Designing a nanobody against a bacterial aminotransferase

The surface this nanobody covers is a patchwork of helices, loops and a short stretch of strand, with nonpolar side chains set among polar and charged ones. It belongs to an aminotransferase class I/class II large domain-containing protein from Pseudomonadota. Every structure here is a computer model, and every effect on binding is predicted from such models rather than measured.

Target: MKALELVREQPERRRRIFKNTIYFRKQMKSLGFNILGDDHPITPVMLGDANVAQRMSKELLNNGIYAVGFSFPVVPKGMARIRLQINSEHTVEELDKAIKIFKKVGTNLKVI

Starting nanobody: QVQLQESGGGLVQAGGSLRLSCAASGSTFLIRYTGWYRQAPGKEREQVAGITSGGSTEYADSVKGRFTISRDNDTVYLQMNSLKPEDTAVYYCAAKAPLSPSSFLLRRYWGQGTQVTVSS

In silico complex, binder last:
């Protein structure tokens, strides 16, 4: 019985992921962040410089967001970024909280 | 869900040492960061040290060179050397962890605190 319940829940979960992803990406772009891609739940926030990505990751952690920076050699030099994964369980309130934190940190670090 | 229990506090003379322990239980694999904080009477709670799941550490300027944070499995330690009366406070550990492995949003979980009293 649990397997049948999981099968019925998958389309609804995928729909929530898509809705949350589009909302989050739209809000982040409106703040001035460079978001790679269109609608994928894995959301790369492009930062370019490795030191900026490290500082951004640290300041986000201080404010309650866990986002590890990726830089050379994991990604090409000059293509440093942080990646976020949007999931079906994120509420609008949680996404809004995250967006506010990104605005604060991004402004302070002059990323936006 | 994460639960934290501090231990190792007590009364010590200035110049002495104490080692605080923060034992974590529950979904400990989700912990991304553990910090030690302290609150002296009439003052705001301040962070004294922190350690990431990857092992990077940080310290407040007031404790650099005297305090060392470390981790062994699900227990985070604060070794406090050369204690001063101004280190007197209730010491709390806190962990930052998401609700699920894929979430980037962290919740903070606090221990109950352990009293450290440094006499002159």
């Amino acid at each position: 019985m649990k397997a049948l319940e999981l099968v019925r829940e998958q389309p609804e979960r995928r729909r929530r992921i898509f809705k949350n992803t589009i909302y989050f990406r739209k809000q982040m772009k409106s703040l001035g962040f460079n978001i790679l891609g269109d609608d994928h739940p894995i959301t790369p926030v492009m930062l370019g410089d490795a030191n900026v990505a490290q500082r951004m990751s640290k300041e986000l952690l201080n404010n309650g967001i866990y986002a590890v920076g990726f830089s050379f050699p994991v990604v090409p030099k000059g293509m440093a970024r942080i990646r976020l994964q949007i999931n079906s369980e994120h509420t609008v309130e949680e996404l809004d909280k995250a967006i506010k934190i990104f605005k604060k940190v991004g402004t302070n670090l002059k990323v936006i | 869900q994460v639960q934290l229990q501090e231990s190792g506090g007590g009364l010590v003379q200035a110049g002495g040492s104490l080692r605080l322990s923060c034992a974590a239980s529950g979904s400990t694999f989700l912990i991304r960061y553990t910090g030690w904080y302290r609150q002296a009477p009439g003052k705001e709670r301040e962070q004294v040290a922190g350690i990431t799941s990857g092992g990077s550490t940080e310290y407040a300027d007031s404790v650099k060179g005297r305090f060392t944070i470390s981790r062994d499995n699900d227990t985070v330690y604060l070794q406090m050397n050369s204690l001063k009366p101004e280190d007197t406070a209730v010491y709390y550990c806190a962990a930052k962890a998401p609700l699920s492995p894929s979430s980037f949003l962290l919740r903070r979980y606090w221990g109950q605190g352990t009293q450290v009293t440094v006499s002159s």

Residues are numbered sequentially along each chain, without an antibody numbering scheme. Edits are always to the binder, and each design is compared with the parent sequence, the best so far.

At the start, the binder's CDR3 loop makes most of the contacts. Its F104 and L106 form backbone hydrogen bonds with target Y66 and G64 respectively, while in CDR1, R32 lies against target Y66 and Y33 against target L61.

What happens with Y33N in CDR1 together with S102L/S103A/L105E in CDR3?

Prediction: The design is expected to be a much weaker binder, and it has no reliable modelled placement. In the parent, S102 hydrogen-bonds to target N87 and L105 rests on target E94 and A98. Leucine lacks serine's hydroxyl, and a glutamate might repel target E94, but no single edit can be blamed.

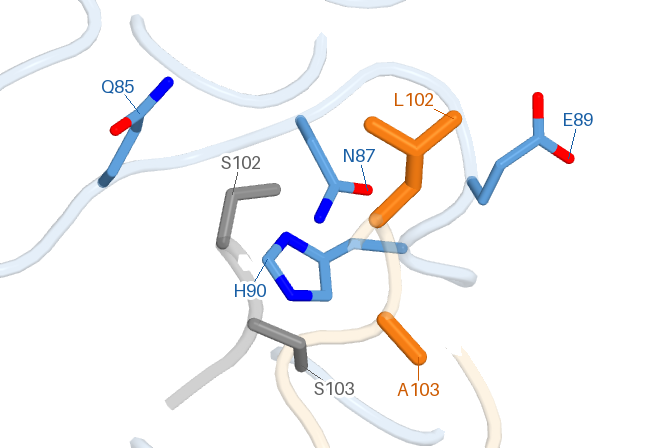
S102L/S103A laid onto the parent's pose near target N87, E89 and H90, with old side chains gray, new ones orange and target residues blue. Here and below, any dashes link polar atoms that lie close in one sampled model; only those that persist from model to model count as bonds in the text.

How does E58W in CDR2 fare alongside P98L/F104W/L106V in CDR3?

Prediction: Binding is predicted to improve greatly, and this becomes the parent sequence. W104 keeps phenylalanine's backbone bond and its packing on target L84, I86, H90 and A98. It also reaches target F24, Q85 and L95 and hydrogen-bonds to the Q85 backbone, suggesting a pocket suited to a larger ring with an NH donor. L98 meets target Y66, which proline did not. V106 keeps the bond to target G64 but gives up packing on I65 and Y66, and W58 only grazes target K58. The credit belongs to the set.

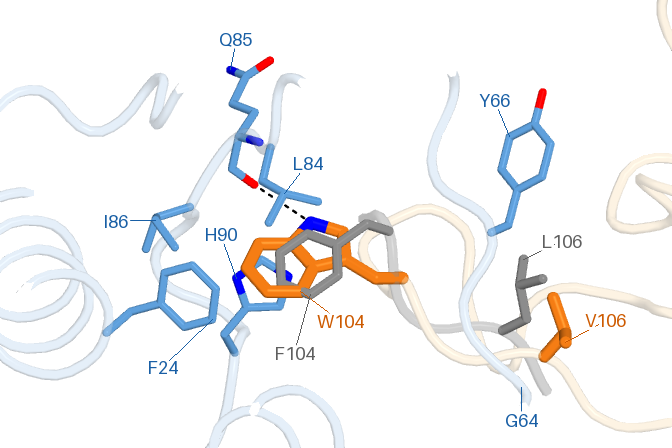
F104W/L106V with target F24, G64, Y66, L84, Q85, I86 and H90.

What about F29S alone, in CDR1?

Prediction: Predicted binding is essentially unchanged, and the parent stays. Neither the ring nor the serine has a lasting contact with the target.

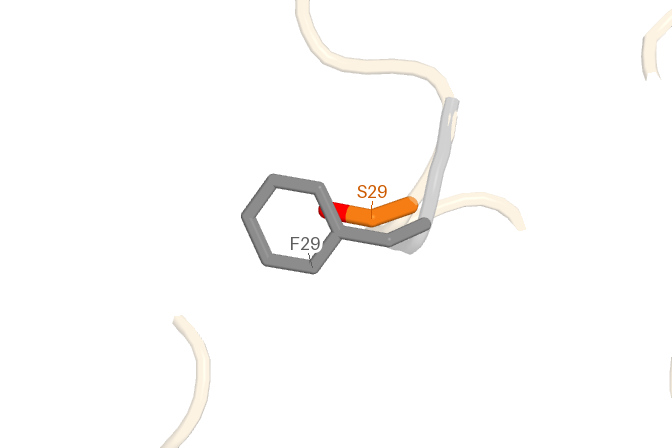
F29S, with no target residue near enough to draw.

What does L98M/S102L/W104Q/L105I, all within CDR3, do?

Prediction: The predicted effect is strongly negative, with no dependable docked structure. Glutamine can donate a hydrogen bond but cannot fill the space around W104 as an indole ring does. That is a plausible cause, though the neighbouring edits may contribute.

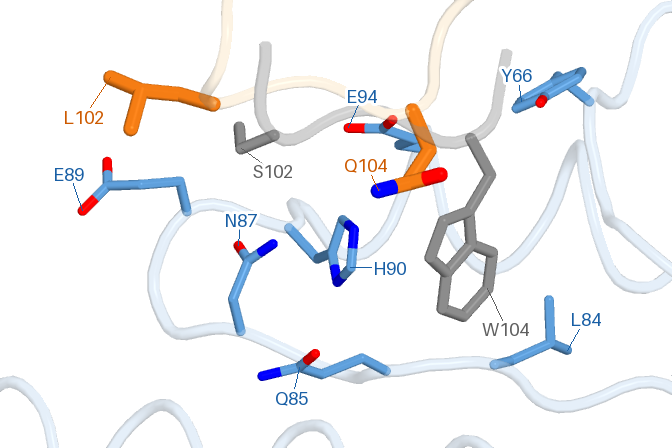
W104Q/S102L laid onto the parent's pose, with target Y66, L84, Q85, N87 and H90.

And K96Y by itself, near the start of CDR3?

Prediction: This design is predicted to bind more tightly and becomes the parent sequence. Lysine touched target L61 and hydrogen-bonded to its backbone; tyrosine keeps only the packing. A broad ring may cover that leucine better than a flexible, charged chain. Elsewhere, S102 gains contact with target E89 and V106 with target I65 and Y66, while L98 eases away from Y66.

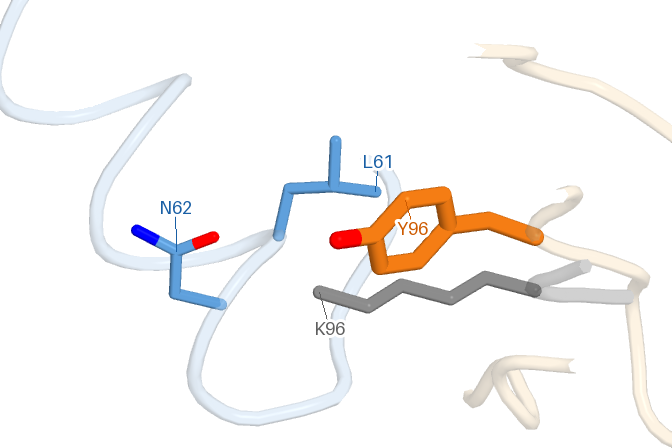
K96Y beside target L61 and N62.

Where does Y96D/L98M/V106L leave the design?

Prediction: Predicted binding is far weaker, and the model finds no convincing arrangement. Aspartate puts a short, charged group where the ring covered target L61, probably a poor match. Leucine at 106 was accommodated in the starting design, so it is a less obvious suspect.

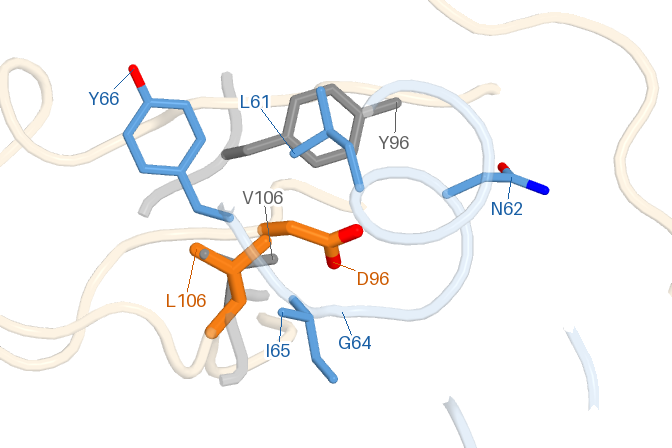
V106L/Y96D with target L61, N62, G64, I65 and Y66.

What follows from G54D, in CDR2?

Prediction: The predicted effect is about neutral, so the edit is not kept. Neither glycine nor aspartate engages the target steadily.

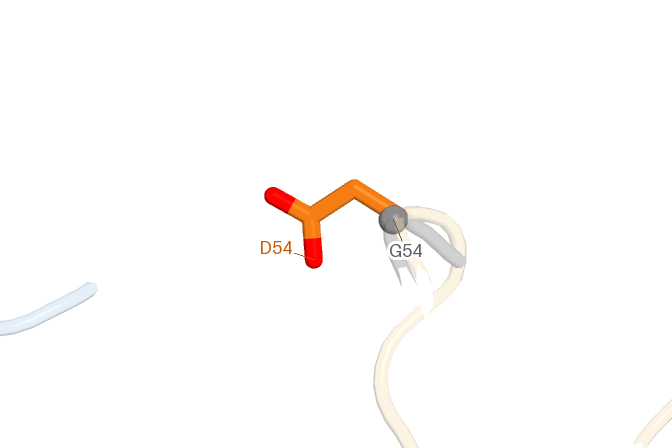
G54D, with no target residue within drawing range.

How does R32Q/S53H/V106Y, one edit in each CDR, compare?

Prediction: It is predicted to bind much more weakly, and its position on the target is uncertain. In the parent, R32 and V106 both touch target Y66, and S53 skims it. Tyrosine may be too bulky at 106, where the backbone must approach target G64, but all the edits disturb the same neighbourhood.

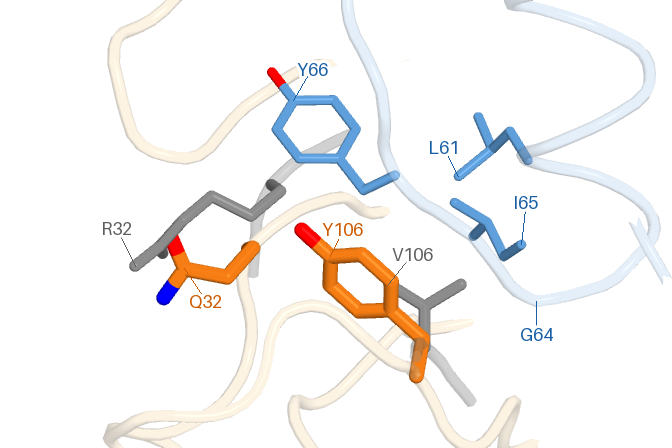
V106Y/R32Q with target L61, G64, I65 and Y66.

What comes of F29S/Y33G in CDR1 with S53V in CDR2?

Prediction: The design is expected to be a stronger binder, and all three edits enter the parent sequence. G33 gives up most of tyrosine's contact with target L61, V53 only brushes target Y66, and S29 stays clear. The new contacts lie elsewhere: Y96 and framework Q47 both hydrogen-bond to target N62, although V106 loses its packing on target I65 and Y66. Removing the ring at 33 may let the binder settle differently, but that edit is not tested alone.

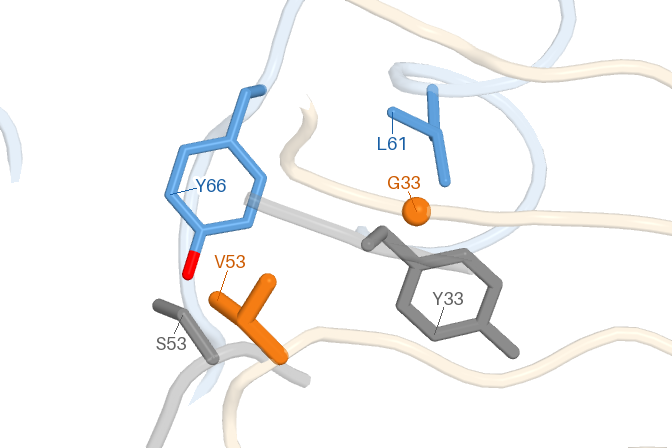
Y33G/S53V near target L61 and Y66.

Now, what of V53F/W58E in CDR2 with Y96L/V106A in CDR3?

Prediction: These edits are predicted to impair binding severely. E58 forms a salt bridge with target K58, but replaces a tryptophan that by now packs on target K58 and L61. L96 still touches target L61, yet the hydrogen bonds from Y96 and Q47 to target N62 are gone. F53 and A106 keep their predecessors' contacts. The salt bridge apparently cannot offset the losses.

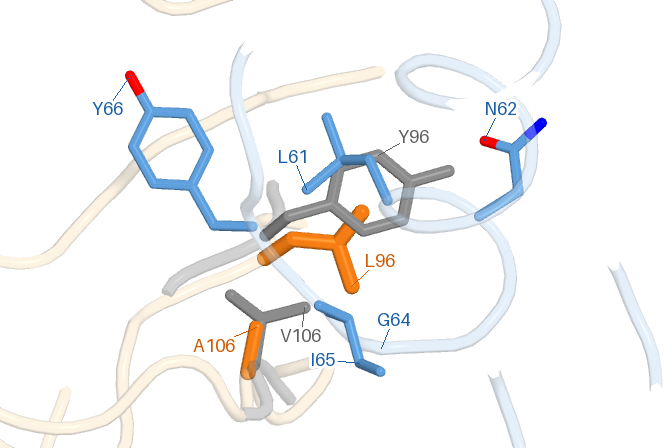
V106A/Y96L with target L61, N62, G64, I65 and Y66.

What does R32Q do on its own?

Prediction: Predicted binding is weaker, and the parent keeps arginine. Both side chains lie against target Y66, so the contacts do not explain the drop. Arginine's flat, positive tip may suit an aromatic face better than an amide does.

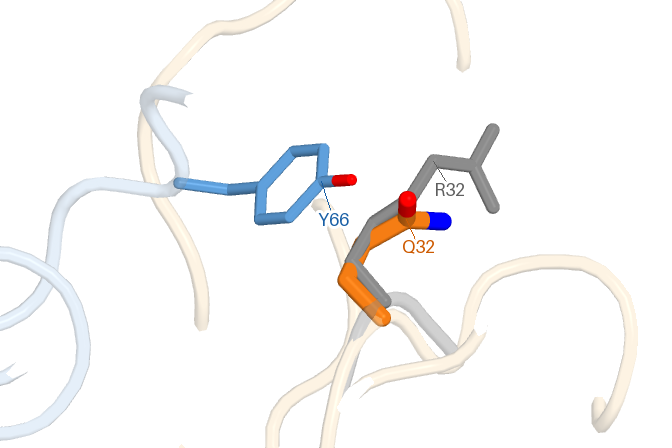
R32Q next to target Y66.

How do three isoleucines, R32I/T52I/L105I, fare across the CDRs?

Prediction: The predicted effect is negative and large. I32 touches target L61 as well as Y66, and I52, like threonine, hardly reaches L61. I105 stays on target E94 and K97 while exchanging A98 for I65. The contacts show no clear cause, though losing arginine fits the R32Q result.

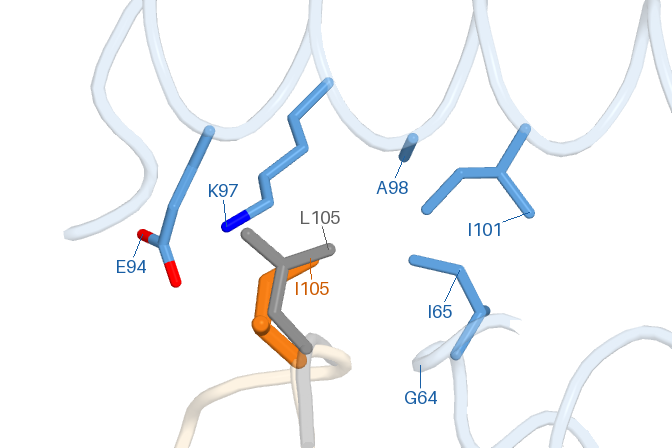
L105I with target I65, E94, K97, A98 and I101.

What is the outcome of Y96H/L98G/V106M in CDR3?

Prediction: A much weaker binder is expected, with no trustworthy model of the complex. Histidine may not reach target N62 as tyrosine does, glycine has no side chain to lay on target Y66, and methionine adds length beside target G64. Any of these could matter.

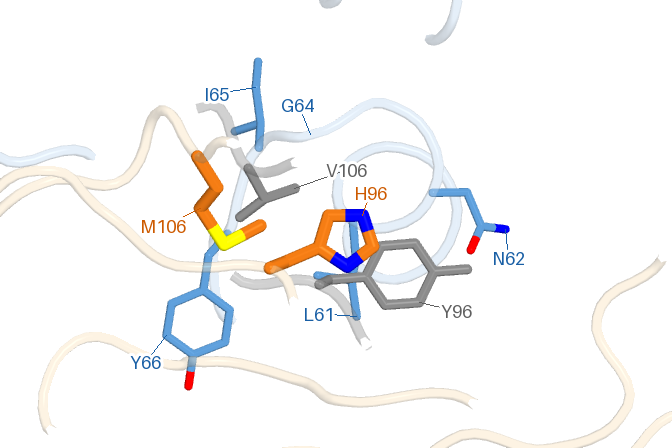
V106M/Y96H with target L61, N62, G64, I65 and Y66.

What if all three CDRs change, through R32D/V53P/Y96H/W104Y?

Prediction: The design is predicted to bind far more weakly, and it sits differently on the target. D32 forms a salt bridge with target R81, H96 meets target V75 and P76, and Y104 lies on target H40, I42 and R83, outside the tryptophan's pocket. These new contacts seem a poor substitute for the parent's.

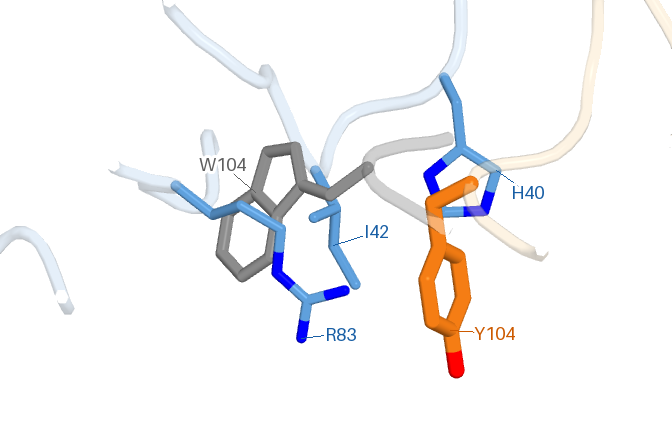
W104Y with the old binder laid onto the new pose, near target H40, I42 and R83.

What does W58G in CDR2 bring when joined to Y96T/L105T in CDR3?

Prediction: Binding is predicted to be greatly impaired. G58 loses hold of target K58 and L61, and T96 keeps target L61 but not N62. T105 trades leucine's packing for a hydrogen bond to target E94, and S103 gains one too. Meanwhile Q47, S102 and W104 lose bonds to target N62, H90 and Q85 respectively. Small polar groups appear not to make up for the lost bulk.

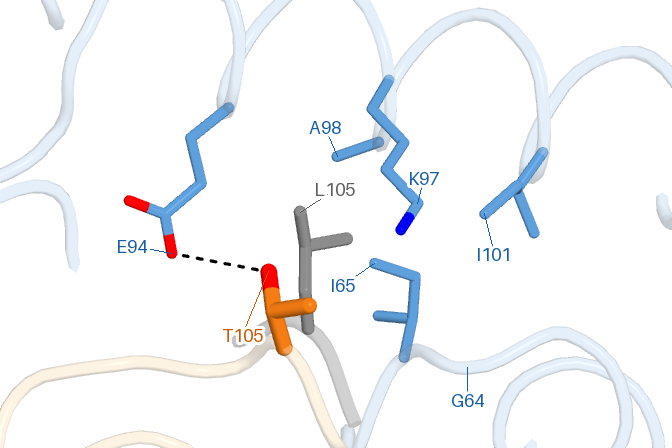
L105T with target I65, E94, K97, A98 and I101.

And R32I in CDR1 with W104L/V106Y in CDR3?

Prediction: Predicted binding is much weaker, and the binder cannot be placed with assurance. Leucine is nonpolar but lacks tryptophan's breadth and its donor for target Q85. The other two edits have each appeared in poorly rated designs, so the cause remains open.

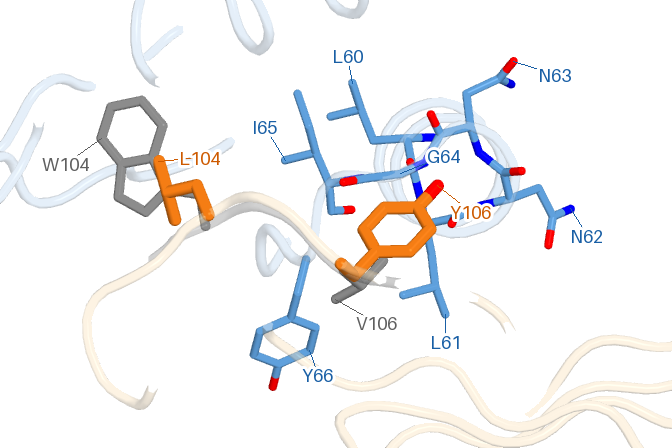
W104L/V106Y laid onto the parent's pose, with target L61, G64, I65 and Y66.

How does CDR3 respond to Y96G/L98V/V106I?

Prediction: The predicted effect is sharply negative, and no clear binding mode emerges. The edits at 98 and 106 are conservative, whereas glycine removes the whole side chain that spans target L61 and N62, making it the likeliest contributor.

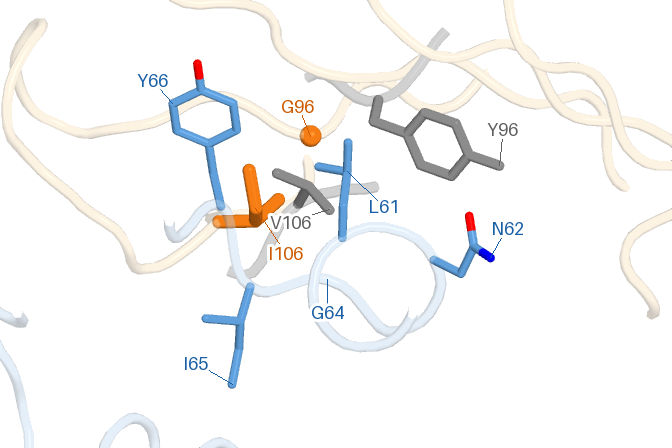
V106I/Y96G with target L61, N62, G64, I65 and Y66.

What happens under W58M in CDR2 and S103D/W104Y in CDR3?

Prediction: This design is expected to be a far weaker binder, its docking left unresolved. Both interface tryptophans go at once, and aspartate brings a negative charge near target E94. Tyrosine may fit the pocket at 104 poorly, but it is not tested separately.

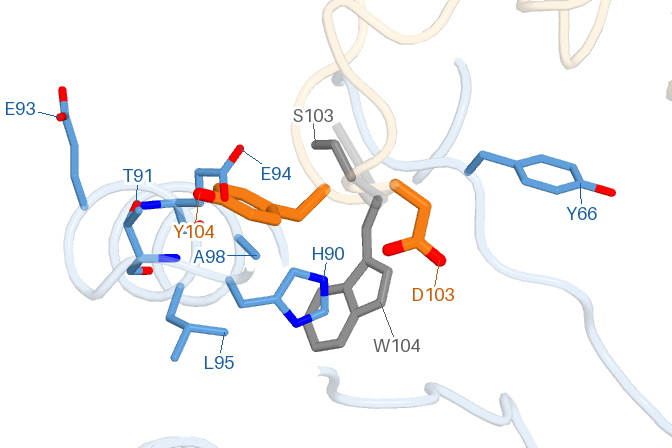
W104Y/S103D laid onto the parent's pose, with target Y66, H90, E94, L95 and A98.

What about R108Q, late in CDR3?

Prediction: Predicted binding is about the same, and the parent stands. Arginine only grazes target N62 and glutamine has no steady contact, so little seems at stake.

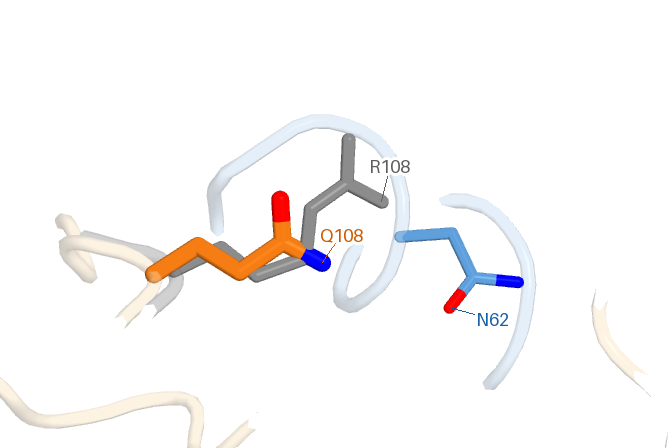
R108Q near target N62.

The best design overall carries F29S/Y33G/S53V/E58W/K96Y/P98L/F104W/L106V. It is predicted to bind much more tightly than the start, with a confidently modelled interface.

Final nanobody: QVQLQESGGGLVQAGGSLRLSCAASGSTSLIRGTGWYRQAPGKEREQVAGITVGGSTWYADSVKGRFTISRDNDTVYLQMNSLKPEDTAVYYCAAYALLSPSSWLVRRYWGQGTQVTVSS

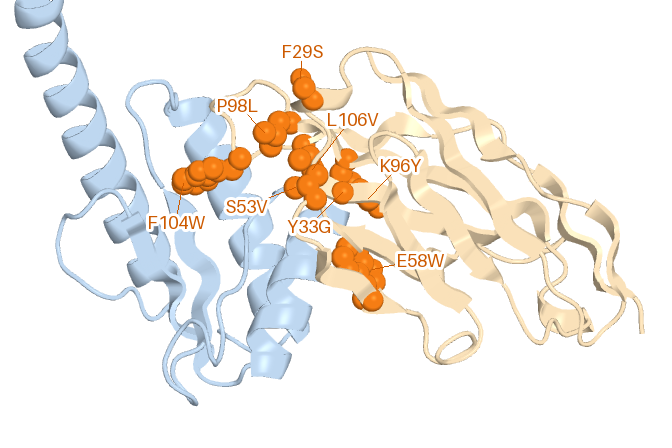
The final complex, with the target pale blue, the binder pale orange and side chains that differ from the start as orange spheres.

What, then, does this target want? The predictions favor tryptophan at binder 104, filling the pocket around target F24, L84, I86 and L95 and bonding to the Q85 backbone. The backbones of 104 and 106 pair with target Y66 and G64, with compact valine at 106. Around target L61 they favor aromatic rings: Y96, which joins Q47 in bonding to target N62, and W58. Arginine at 32 and leucine at 98 cover target Y66, serine at 102 sits by target N87 and H90, and leucine at 105 rests on the helix bearing target E94.

Only the preferences for Y96 over lysine and R32 over glutamine come from single edits; the rest are inferred from combinations. Edits at 29, 54 and 108 make little predicted difference. The predictions argue against shrinking the rings at 58, 96 and 104, crowding 106, or trading broad packing for an isolated salt bridge or hydrogen bond.